The residue to notice first on this target is an arginine that sits on a strand: a long, positively charged side chain at a site otherwise rich in aromatic and greasy groups. A pair of neighboring histidines lies in a loop nearby, and a helix offers a mostly hydrophobic face. The target is a bacterial HIT family protein, and the binder is an antibody Fv, a heavy and a light variable domain. Structures and binding effects alike are computed here, not measured; they may be plausible, but they remain predictions.

Target sequence: MADRPCDLCVMARYTQWYAEFHHPFRFTILDCDSCDVPIAVLGEHRVNVTPEEVAYMEKALSLVAEQKYAGKFPKWMFDHQMRQIPDHYHFHVRPLLW
Starting binder, heavy then light: VH: QVQLQESGPGLVKPSETLSLTCTVSGGSISISYYDWGWIRQPPGKGLEWIGSIDPLLQPSYNPSLKSRVTISVDTSKNQFSLKMNSMTAADTAVYYCARQPTLPTDLSEGEFFGAFNYWGQGTLVTVSS VL: QSALTQPPSVSGAPGQRVAISCTGSSANIGDFNRVHWYQQLPRTAPKLLIYGNNNRASGVPDRFSGSQSGTSASLVITGLQPEDEADYFCQSDDTSLKAEVFGTGTKVTVL

The two are predicted to dock like this:
Amino acid sequence: MADRPCDLCVMARYTQWYAEFHHPFRFTILDCDSCDVPIAVLGEHRVNVTPEEVAYMEKALSLVAEQKYAGKFPKWMFDHQMRQIPDHYHFHVRPLLW
Amino acid sequence: QVQLQESGPGLVKPSETLSLTCTVSGGSISISYYDWGWIRQPPGKGLEWIGSIDPLLQPSYNPSLKSRVTISVDTSKNQFSLKMNSMTAADTAVYYCARQPTLPTDLSEGEFFGAFNYWGQGTLVTVSS
Amino acid sequence: QSALTQPPSVSGAPGQRVAISCTGSSANIGDFNRVHWYQQLPRTAPKLLIYGNNNRASGVPDRFSGSQSGTSASLVITGLQPEDEADYFCQSDDTSLKAEVFGTGTKVTVL
Repeated sequence: MADRPCDLCVMARYTQWYAEFHHPFRFTILDCDSCDVPIAVLGEHRVNVTPEEVAYMEKALSLVAEQKYAGKFPKWMFDHQMRQIPDHYHFHVRPLLW
Repeated sequence: QVQLQESGPGLVKPSETLSLTCTVSGGSISISYYDWGWIRQPPGKGLEWIGSIDPLLQPSYNPSLKSRVTISVDTSKNQFSLKMNSMTAADTAVYYCARQPTLPTDLSEGEFFGAFNYWGQGTLVTVSS
Repeated sequence: QSALTQPPSVSGAPGQRVAISCTGSSANIGDFNRVHWYQQLPRTAPKLLIYGNNNRASGVPDRFSGSQSGTSASLVITGLQPEDEADYFCQSDDTSLKAEVFGTGTKVTVL
């Protein structure tokens, strides 16, 4: 049995929730603890995702990015690099100054 | 205040298609922030989720019912609908529509993520020859 | 198949405490899933009572409380009143079934 779930599995430490999708699969959108940007977090502890799952999460995360960044930044980008928690799929939407 | 109201026939013959509509007032379906769902309850029994349409306008269905269920939305009428084919006596139930917050812009509604916080009154559908 | 299981009935005298269990699995009461509770009075639609495991919906008396531990959740009614006689359902999403799931339901009887 695993010692404990990762922080993404136990969502008690996040500062702000933006979304909770149950369908077509579970994922959430919340603030990253360390960087204050929205993060899409898969609702299962796995790293294997299909292109369809990624596209779906990107569409959902774009709605949040529009609310947060429109009028403040000219554009934004998805950052799929999993730096701190490489075994639980997540990605950020980061603002671009130019 | 958001209100939901089911409408449709109360009686359906076996093998025919049920068609129900949920009319939303006091809020807009075209603002893509909620799942809009259908839930049924056979008399004296528990609740069963049938399916929902999400903020991206994608339907999702209970896998046990998926082969015979279609959920759709008509944003111009502020309505979403259920069609269920091949009805049998086992499908006799009260059918509810309900709203589930998924991506609300009002953070106070975000407290209810995953809960069905508004329900219609329900409509009894009887399947009988 | 994973479902949320509740006792079929519980009872108590006015003023007493009753507890309703909701037993699930890691797919429906786990790290990500939140449990919600509904009260259903006779011949009415369910009404949201507790959301996000332990938060009371607006207008719900503080004698109602919810909790979650492991793969189970609990609804507690203290100071039981005659108007609390109803059916109670827990609910969450199930990541294995990819469906919303409701508990089997519990009838609370006030003696």

Numbering runs sequentially along each chain, not by an antibody scheme. The arginine is the target's R26, the histidines are H22 and H23, and the helix face is Y56, K59, A60 and L63. In the starting model the heavy chain covers that helix and the strand residues Y18 to F21, while the light chain covers R26 and shares the histidines with the heavy chain. This starting design is the first current lead, and each trial is compared with whichever design leads at the time.

Trial 1 makes two mutations in the third heavy loop (CDR-H3): T to V at position 102 and L to P at position 107. Heavy T102 shares a backbone-to-backbone hydrogen bond with the target's E20 and packs against F21; heavy L107 only grazes Q16 and W17. In the presence of both mutations, predicted binding to the target appears unaffected, so the current lead stays. Heavy V102 keeps both of the old contacts, while heavy P107 makes no lasting one, and heavy Q58 lets go of Y56. Threonine and valine are close in size, which may be why the swap at 102 is absorbed.

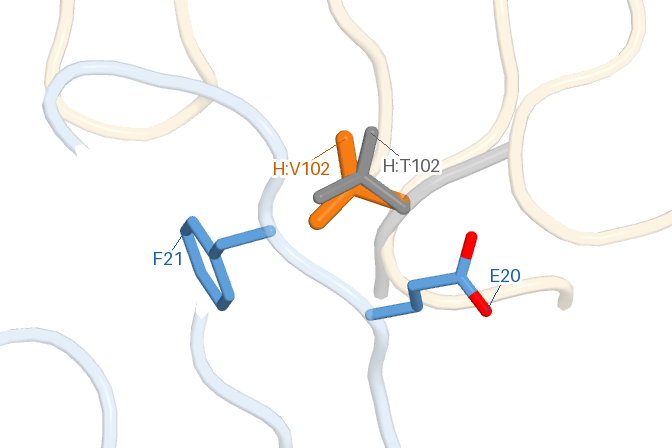
Heavy T102V beside the target's E20 and F21, with the old side chain in gray, the new one in orange and the target in blue. Dashes in these pictures mark polar contacts in a single prediction; a bond that most other predictions lack is treated as absent in the text.

Trial 2 changes L to A at heavy position 56, in CDR-H2. This leucine lies on the helix, against the target's Y56, K59, A60 and L63. Introduce heavy L56A and what you get is a steep predicted decline in binding; the lead is kept. The model no longer settles on a trustworthy pose, so there are no new contacts to read. Alanine is much smaller than leucine, and probably leaves the hydrophobic patch poorly filled.

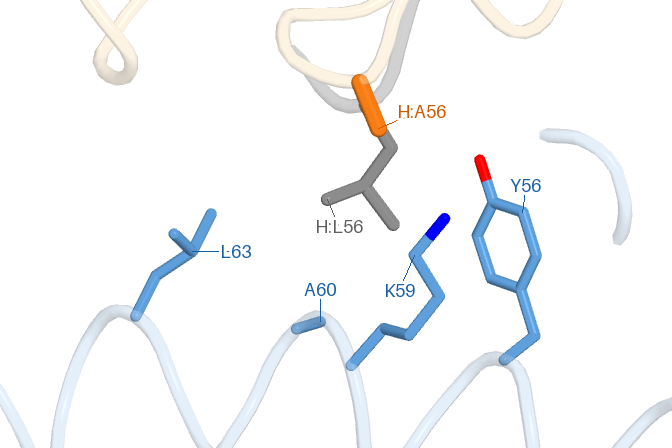
Heavy L56A, laid onto the earlier design's pose, near the target's Y56, K59, A60 and L63.

Trial 3 changes S to D at heavy position 60, also in CDR-H2, where the small serine rests against the target's H23. The S60D variant's engagement with the target likely fades, by the model's reckoning, and the lead does not change. Yet heavy D60 hydrogen-bonds to H23 and packs on both H23 and P24. Elsewhere heavy Q100 gains a hydrogen bond to H22, and the backbones of heavy P104 and L107 each gain one to Q67. Against that, heavy L56 leaves L63, heavy Q58 leaves Y56, and light F32 leaves R26. With contacts both won and lost, the tally does not settle why binding weakens.

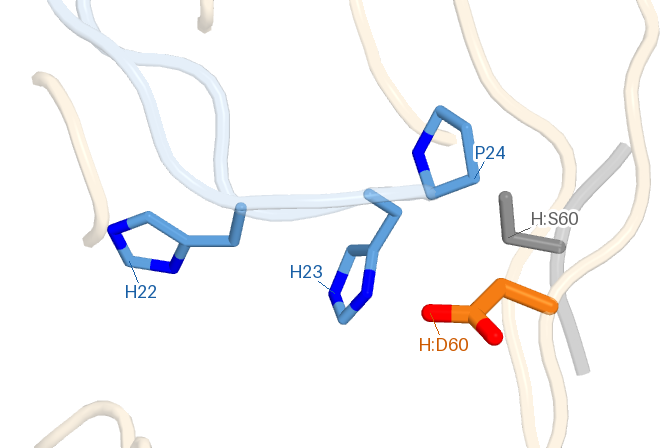
Heavy S60D near the target's H22, H23 and P24.

Trial 4 returns to heavy position 102 with T to V alone. The old threonine is the one already met, bonded to E20 through its backbone and packed on F21. For the T102V variant, we'd expect binding to be on par with the current lead's, and nothing is carried forward. Heavy V102 holds both contacts again; heavy Q100 picks up a hydrogen bond to H22 and heavy Q58 drops its packing on Y56. Here the mutation stands by itself, so the result supports the idea that this spot does not depend on threonine's hydroxyl.

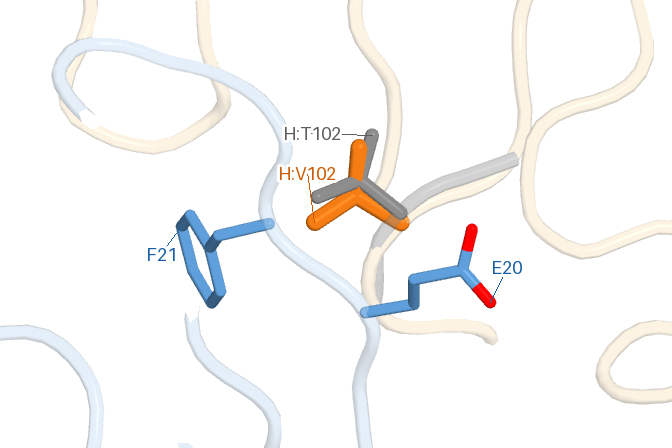
Heavy T102V, as a single mutation, beside the target's E20 and F21.

Trial 5 pairs G to K at heavy position 114, in CDR-H3, with T to D at light position 95, in CDR-L3. Heavy G114 sits close to the target's E20 and H22 without much contact, and light T95 packs on R26. The variant is predicted to be a weaker binder than the current lead, which therefore stands. Both new side chains do find partners: heavy K114 hydrogen-bonds to the backbone of E20 and packs on E20 and H22, and light D95 forms a salt bridge with R26, though it also comes near the like-charged E44. Heavy P104 and L107 gain contacts around Q67 and K68. But heavy P55 loses F21, and heavy F113 loses W17 and Y18. That lost packing may outweigh the new polar contacts; the pair cannot say which mutation is to blame.

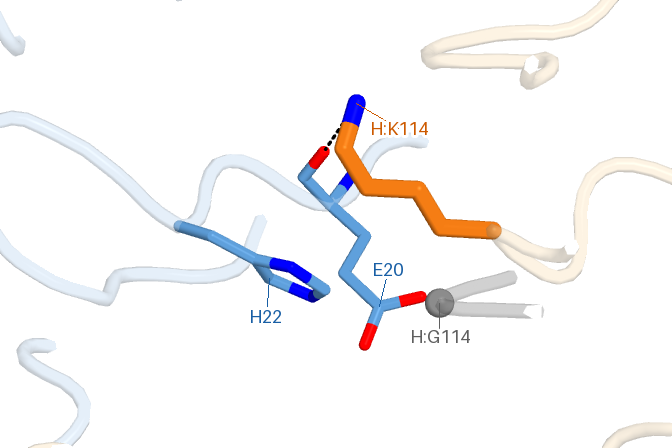
Heavy G114K near the target's E20 and H22.

Trial 6 changes D to N at heavy position 35, in CDR-H1, a residue that comes near the target's H23 but hardly leans on it. The interface with the target after D35N is plausibly less stable, according to the prediction, and the lead remains in place. Heavy N35 has no lasting contact with the target. The heavy T102 side chain now hydrogen-bonds to the backbone of E20 but leaves F21, heavy F113 leaves A19, and heavy Q58 leaves Y56. The mutation removes a negative charge at nearly constant size, so its effect is probably indirect, felt through neighboring residues.

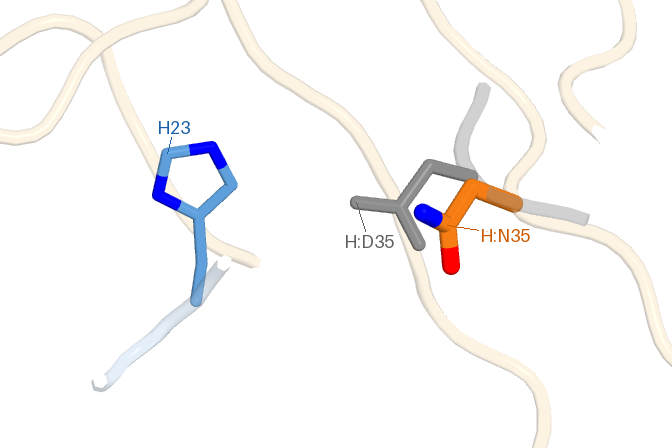
Heavy D35N near the target's H23.

Trial 7 puts P in place of T at heavy position 102, the residue with the backbone bond to E20 and the packing on F21. In the presence of T102P, predicted binding to the target appears severely diminished, and the lead holds. No pose emerges that the model stands behind. Proline stiffens the backbone and limits its hydrogen bonding, which probably disturbs the link to E20; valine, with an ordinary backbone, caused no such trouble.

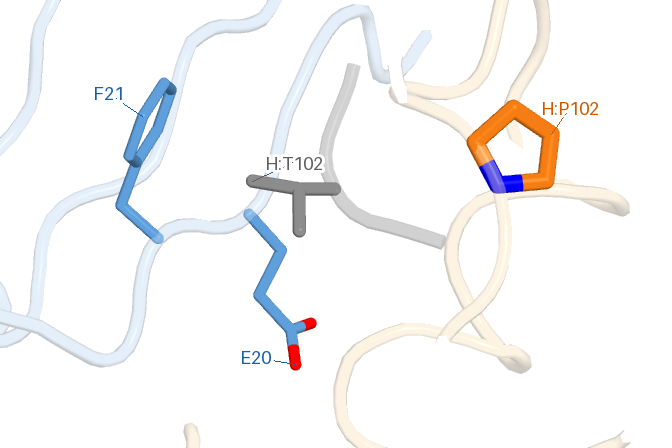
Heavy T102P, laid onto the earlier design's pose, beside the target's E20 and F21.

Trial 8 combines Y to F at heavy position 33, in CDR-H1, with F to L at light position 32, in CDR-L1. Heavy Y33 only skims the target's Q67. Light F32 is far busier: it packs on C9, R26, G43, E44 and H88, and its backbone hydrogen-bonds to R26. Introduce the two mutations and what you get is a large predicted decline in binding, with the lead unchanged. The pose is too uncertain to interpret. Leucine lacks the aromatic ring that lay against R26, which may matter, but the two mutations were never separated.

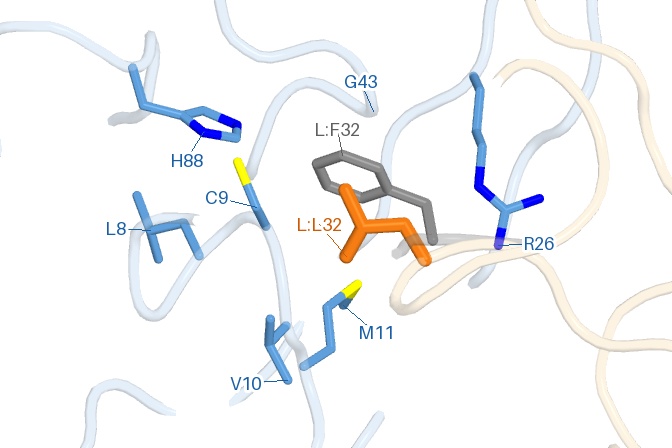
Light F32L, laid onto the earlier design's pose, near the target's L8, C9, V10, M11, R26, G43 and H88.

Trial 9 changes E to H at light position 100, in CDR-L3. The glutamate hydrogen-bonds to both of the target's histidines, H22 and H23, and packs on them. The E100H variant's engagement with the target likely fades, and by a wide margin in the prediction; the lead is retained. Again the computed complex is not reliable enough to list contacts. A likely reason is that the site loses a negatively charged partner for two histidines and gets a third histidine instead.

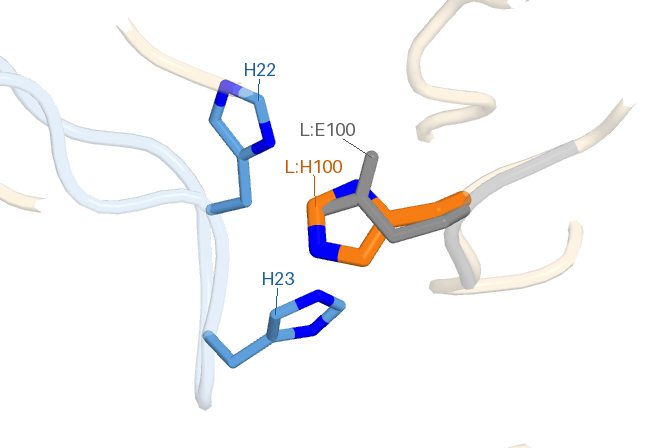
Light E100H, laid onto the earlier design's pose, near the target's H22 and H23.

Trial 10 joins G to N at heavy position 114 with D to A at light position 31, in CDR-L1. Heavy G114 lies near E20 and H22, and light D31 lies near P5, C9 and V10, neither with firm contact. For this variant, we'd expect binding to be weaker than the current lead's, so neither mutation is kept. Heavy N114 packs on H22, the backbone of light A31 hydrogen-bonds to R26, light N33 also bonds to R26, and light D93 bonds to H23. Meanwhile light F32 gives up its packing on C9 and R26 and its backbone bond to R26. The displacement of that aromatic ring may explain the loss, though the mutations came together.

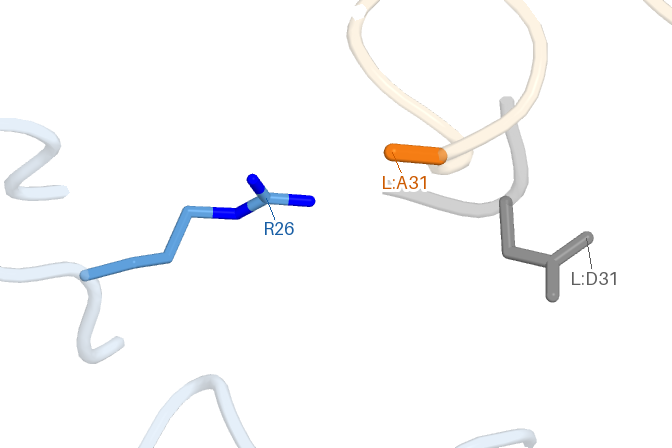
Light D31A near the target's R26, with the old binder laid onto the new pose.

Trial 11 changes L to K at heavy position 56, the leucine packed on Y56, K59, A60 and L63. The L56K variant is predicted to be a far weaker binder than the current lead, which stays as it was. The model offers no dependable placement for the new side chain. Lysine brings a positive charge to a largely hydrophobic patch that already holds the target's own K59, a poor match by both polarity and charge.

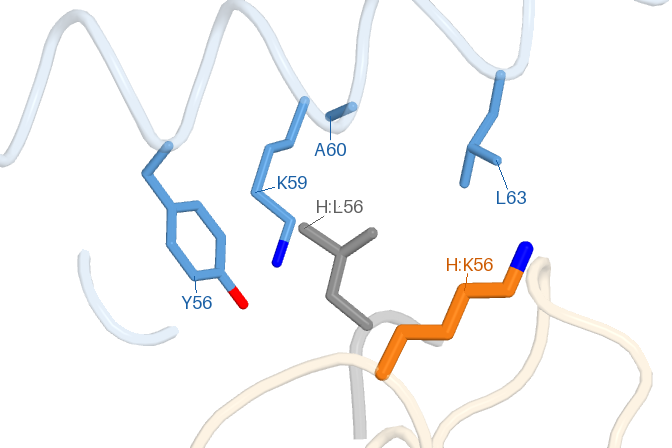
Heavy L56K, laid onto the earlier design's pose, near the target's Y56, K59, A60 and L63.

Trial 12 pairs D to Q at heavy position 54, in CDR-H2, with D to N at light position 31. Heavy D54 hydrogen-bonds to the target's Y56, and light D31 hovers near P5, C9 and V10. The interface with the target after these mutations is plausibly much less stable, as modelled, and the lead carries on. There is no credible pose from which to read contacts. Both mutations remove a negative charge, which may be part of the cause, but the damage cannot be divided between them.

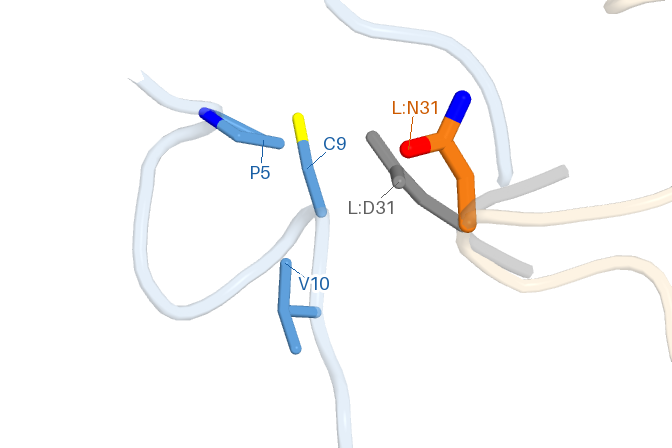
Light D31N, laid onto the earlier design's pose, near the target's P5, C9 and V10.

Trial 13 makes two light-chain mutations: D to P at position 31 and D to F at position 93, in CDR-L3. Light D31 has only its loose approach to P5, C9 and V10; light D93 packs on H22 and forms a salt bridge with R26. In the presence of both, predicted binding to the target appears unaffected, and neither is adopted. Light P31 now packs on C9 and V10, and light F93 spreads over H22, H23 and R26. Heavy D54 packs on Y56, heavy Q100 bonds to H22, and the backbone of heavy L107 bonds to Q16. In exchange, heavy L56 loses L63, heavy Q58 loses Y56, and light E100 loses its packing on H23. Aromatic contact with the histidines and arginine may compensate for the missing salt bridge.

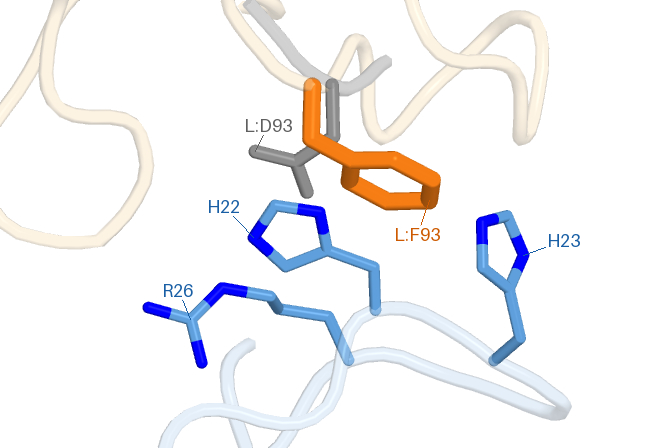
Light D93F near the target's H22, H23 and R26.

Trial 14 changes L to F at heavy position 56, where leucine covers Y56, K59, A60 and L63. Introduce L56F and what you get is a predicted improvement in binding. This variant becomes the current lead, and F56 is carried forward. Heavy F56 keeps all four helix contacts and adds the target's F21, at the cost of heavy Q58's packing on Y56. A larger, aromatic side chain probably fills this hydrophobic patch better, and as a lone mutation it can take the credit.

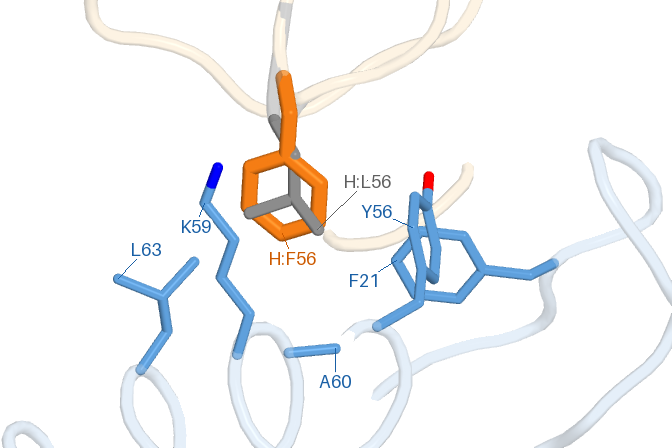
Heavy L56F near the target's F21, Y56, K59, A60 and L63.

Trial 15 works on the new lead, with P to L at heavy position 55 and F to E at heavy position 56. Heavy P55 packs on F21; heavy F56 packs on F21 and the four helix residues. The double variant's engagement with the target likely fades, and drastically so in the prediction, leaving F56 in the lead. The predicted pose cannot be trusted for contacts. Glutamate places a charge where a hydrophobic ring had been, a probable contributor, although the change at 55 is not isolated.

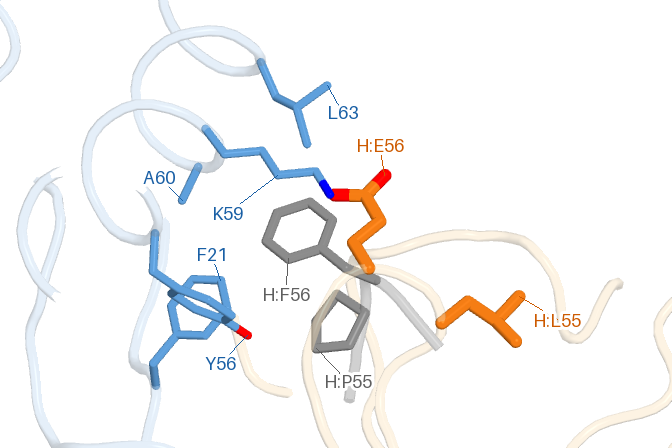
Heavy P55L and F56E, laid onto the earlier design's pose, near the target's F21, Y56, K59, A60 and L63.

Trial 16 changes E to Y at light position 100, the glutamate bonded to and packed on H22 and H23. For the E100Y variant, we'd expect binding to be weaker than the current lead's, and glutamate stays. Light Y100 still packs on both histidines but hydrogen-bonds only to H22. Light D93 swaps its salt bridge with R26 for a hydrogen bond to H23, heavy P104 packs on Y18, heavy S60 leaves H23, and heavy Y33 leaves L63. Tyrosine can pack well, but it lacks the acid's negative charge, which seems to suit the histidines.

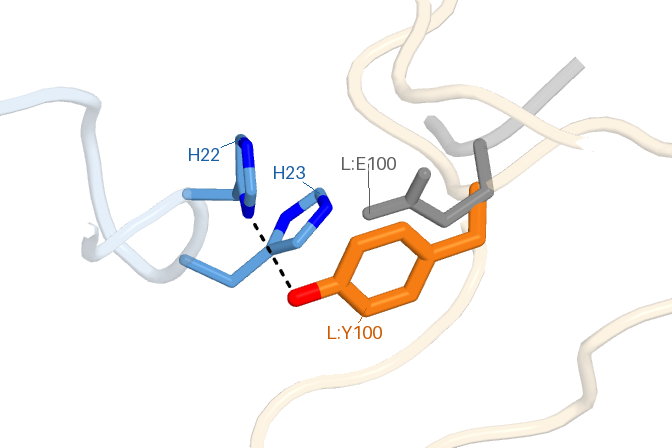
Light E100Y near the target's H22 and H23.

Trial 17 makes two CDR-H3 mutations: L to Q at heavy position 107 and G to H at heavy position 114. In this lead heavy L107 packs on the target's Y18, while heavy G114 stays loosely near E20 and H22. The variant is predicted to be a much weaker binder than the current lead, which is left unaltered. Heavy Q107 hydrogen-bonds to and packs on Q16, and heavy H114 bonds to the backbone of E20 and packs on E20 and H22. Heavy Y33 loses L63, and light F32 loses R26 and G43. Trading a greasy leucine for a polar glutamine may hurt, but the listed contacts do not account for so large a drop.

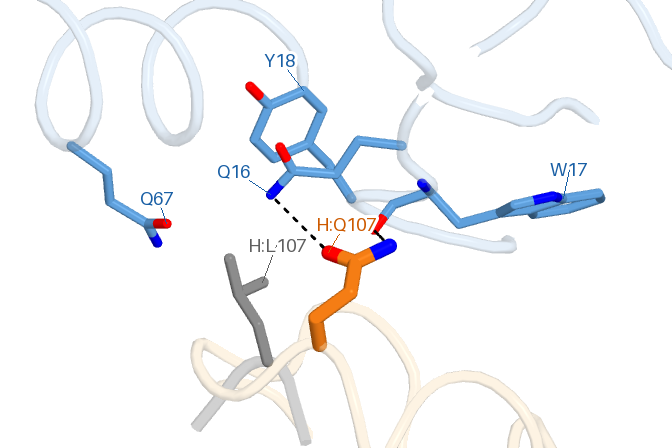
Heavy L107Q near the target's Q16, W17, Y18 and Q67.

Trial 18 combines P to R at heavy position 104, in CDR-H3, with D to F at light position 93. Heavy P104 only brushes the target's Y18; light D93 packs on H22 and holds the salt bridge with R26. The interface with the target after these mutations is plausibly more stable, by prediction, and the variant becomes the current lead with both changes kept. The heavy R104 side chain hydrogen-bonds to the backbone of W17, its own backbone bonds with that of Y18, and it packs on Y18. Light F93 packs on H22, H23 and R26. Heavy T105 gains Q67 and heavy L107 gains D31. Arginine's long, polar side chain can both bond and pack, a likely help, but the credit belongs to the pair.

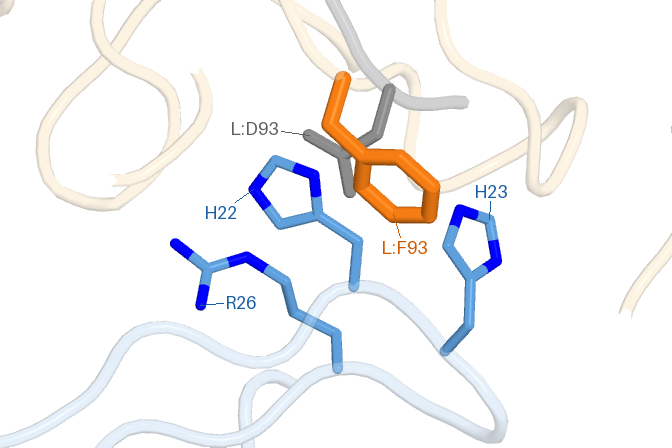
Light D93F near the target's H22, H23 and R26.

That last variant is the overall best. It differs from the start by L56F and P104R in the heavy chain and D93F in the light chain, and its predicted binding is far better than the starting design's.

Final binder, heavy then light: VH: QVQLQESGPGLVKPSETLSLTCTVSGGSISISYYDWGWIRQPPGKGLEWIGSIDPFLQPSYNPSLKSRVTISVDTSKNQFSLKMNSMTAADTAVYYCARQPTLRTDLSEGEFFGAFNYWGQGTLVTVSS VL: QSALTQPPSVSGAPGQRVAISCTGSSANIGDFNRVHWYQQLPRTAPKLLIYGNNNRASGVPDRFSGSQSGTSASLVITGLQPEDEADYFCQSFDTSLKAEVFGTGTKVTVL

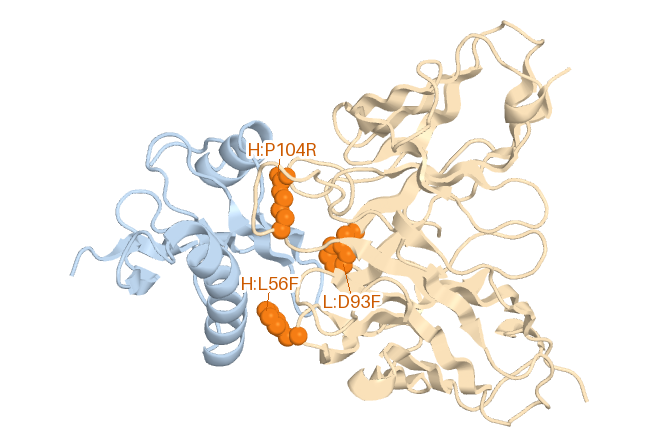
The whole final complex, with the target in pale blue, the binder in pale orange and the side chains that differ from the start as orange spheres.

What, then, does this target want from a binder? The clearest lesson is at heavy position 56, facing the helix and F21. The predictions favor a large hydrophobic side chain there, phenylalanine over leucine; alanine and lysine fare far worse alone, as does glutamate alongside a change at 55. At heavy position 102, beside E20 and F21, threonine and valine serve equally well, and proline is to be avoided.

The histidine pair favors an acid at light position 100: histidine there is predicted to be far worse and tyrosine worse. At light position 93, near the histidines and R26, phenylalanine is tolerated in one pair and belongs to an improved one, so an aromatic residue looks acceptable, though its own benefit is unproven. The same caution applies to arginine at heavy position 104, by W17 and Y18, which looks promising but was tried only with F93.

Elsewhere the predictions favor restraint. Serine at heavy position 60 is preferred to aspartate, and aspartate at heavy position 35 to asparagine. Lysine, asparagine and histidine at heavy position 114 each appeared in a weaker variant, always in company, so glycine is the safer choice. Heavy D54 and light F32 also look worth keeping, on evidence from double mutations alone. Above all, a new hydrogen bond or salt bridge is not enough: several variants gained one and were still predicted to bind less well. Fill the greasy patch on the helix, keep an acid by the histidines, and check that a new contact does not cost an old one.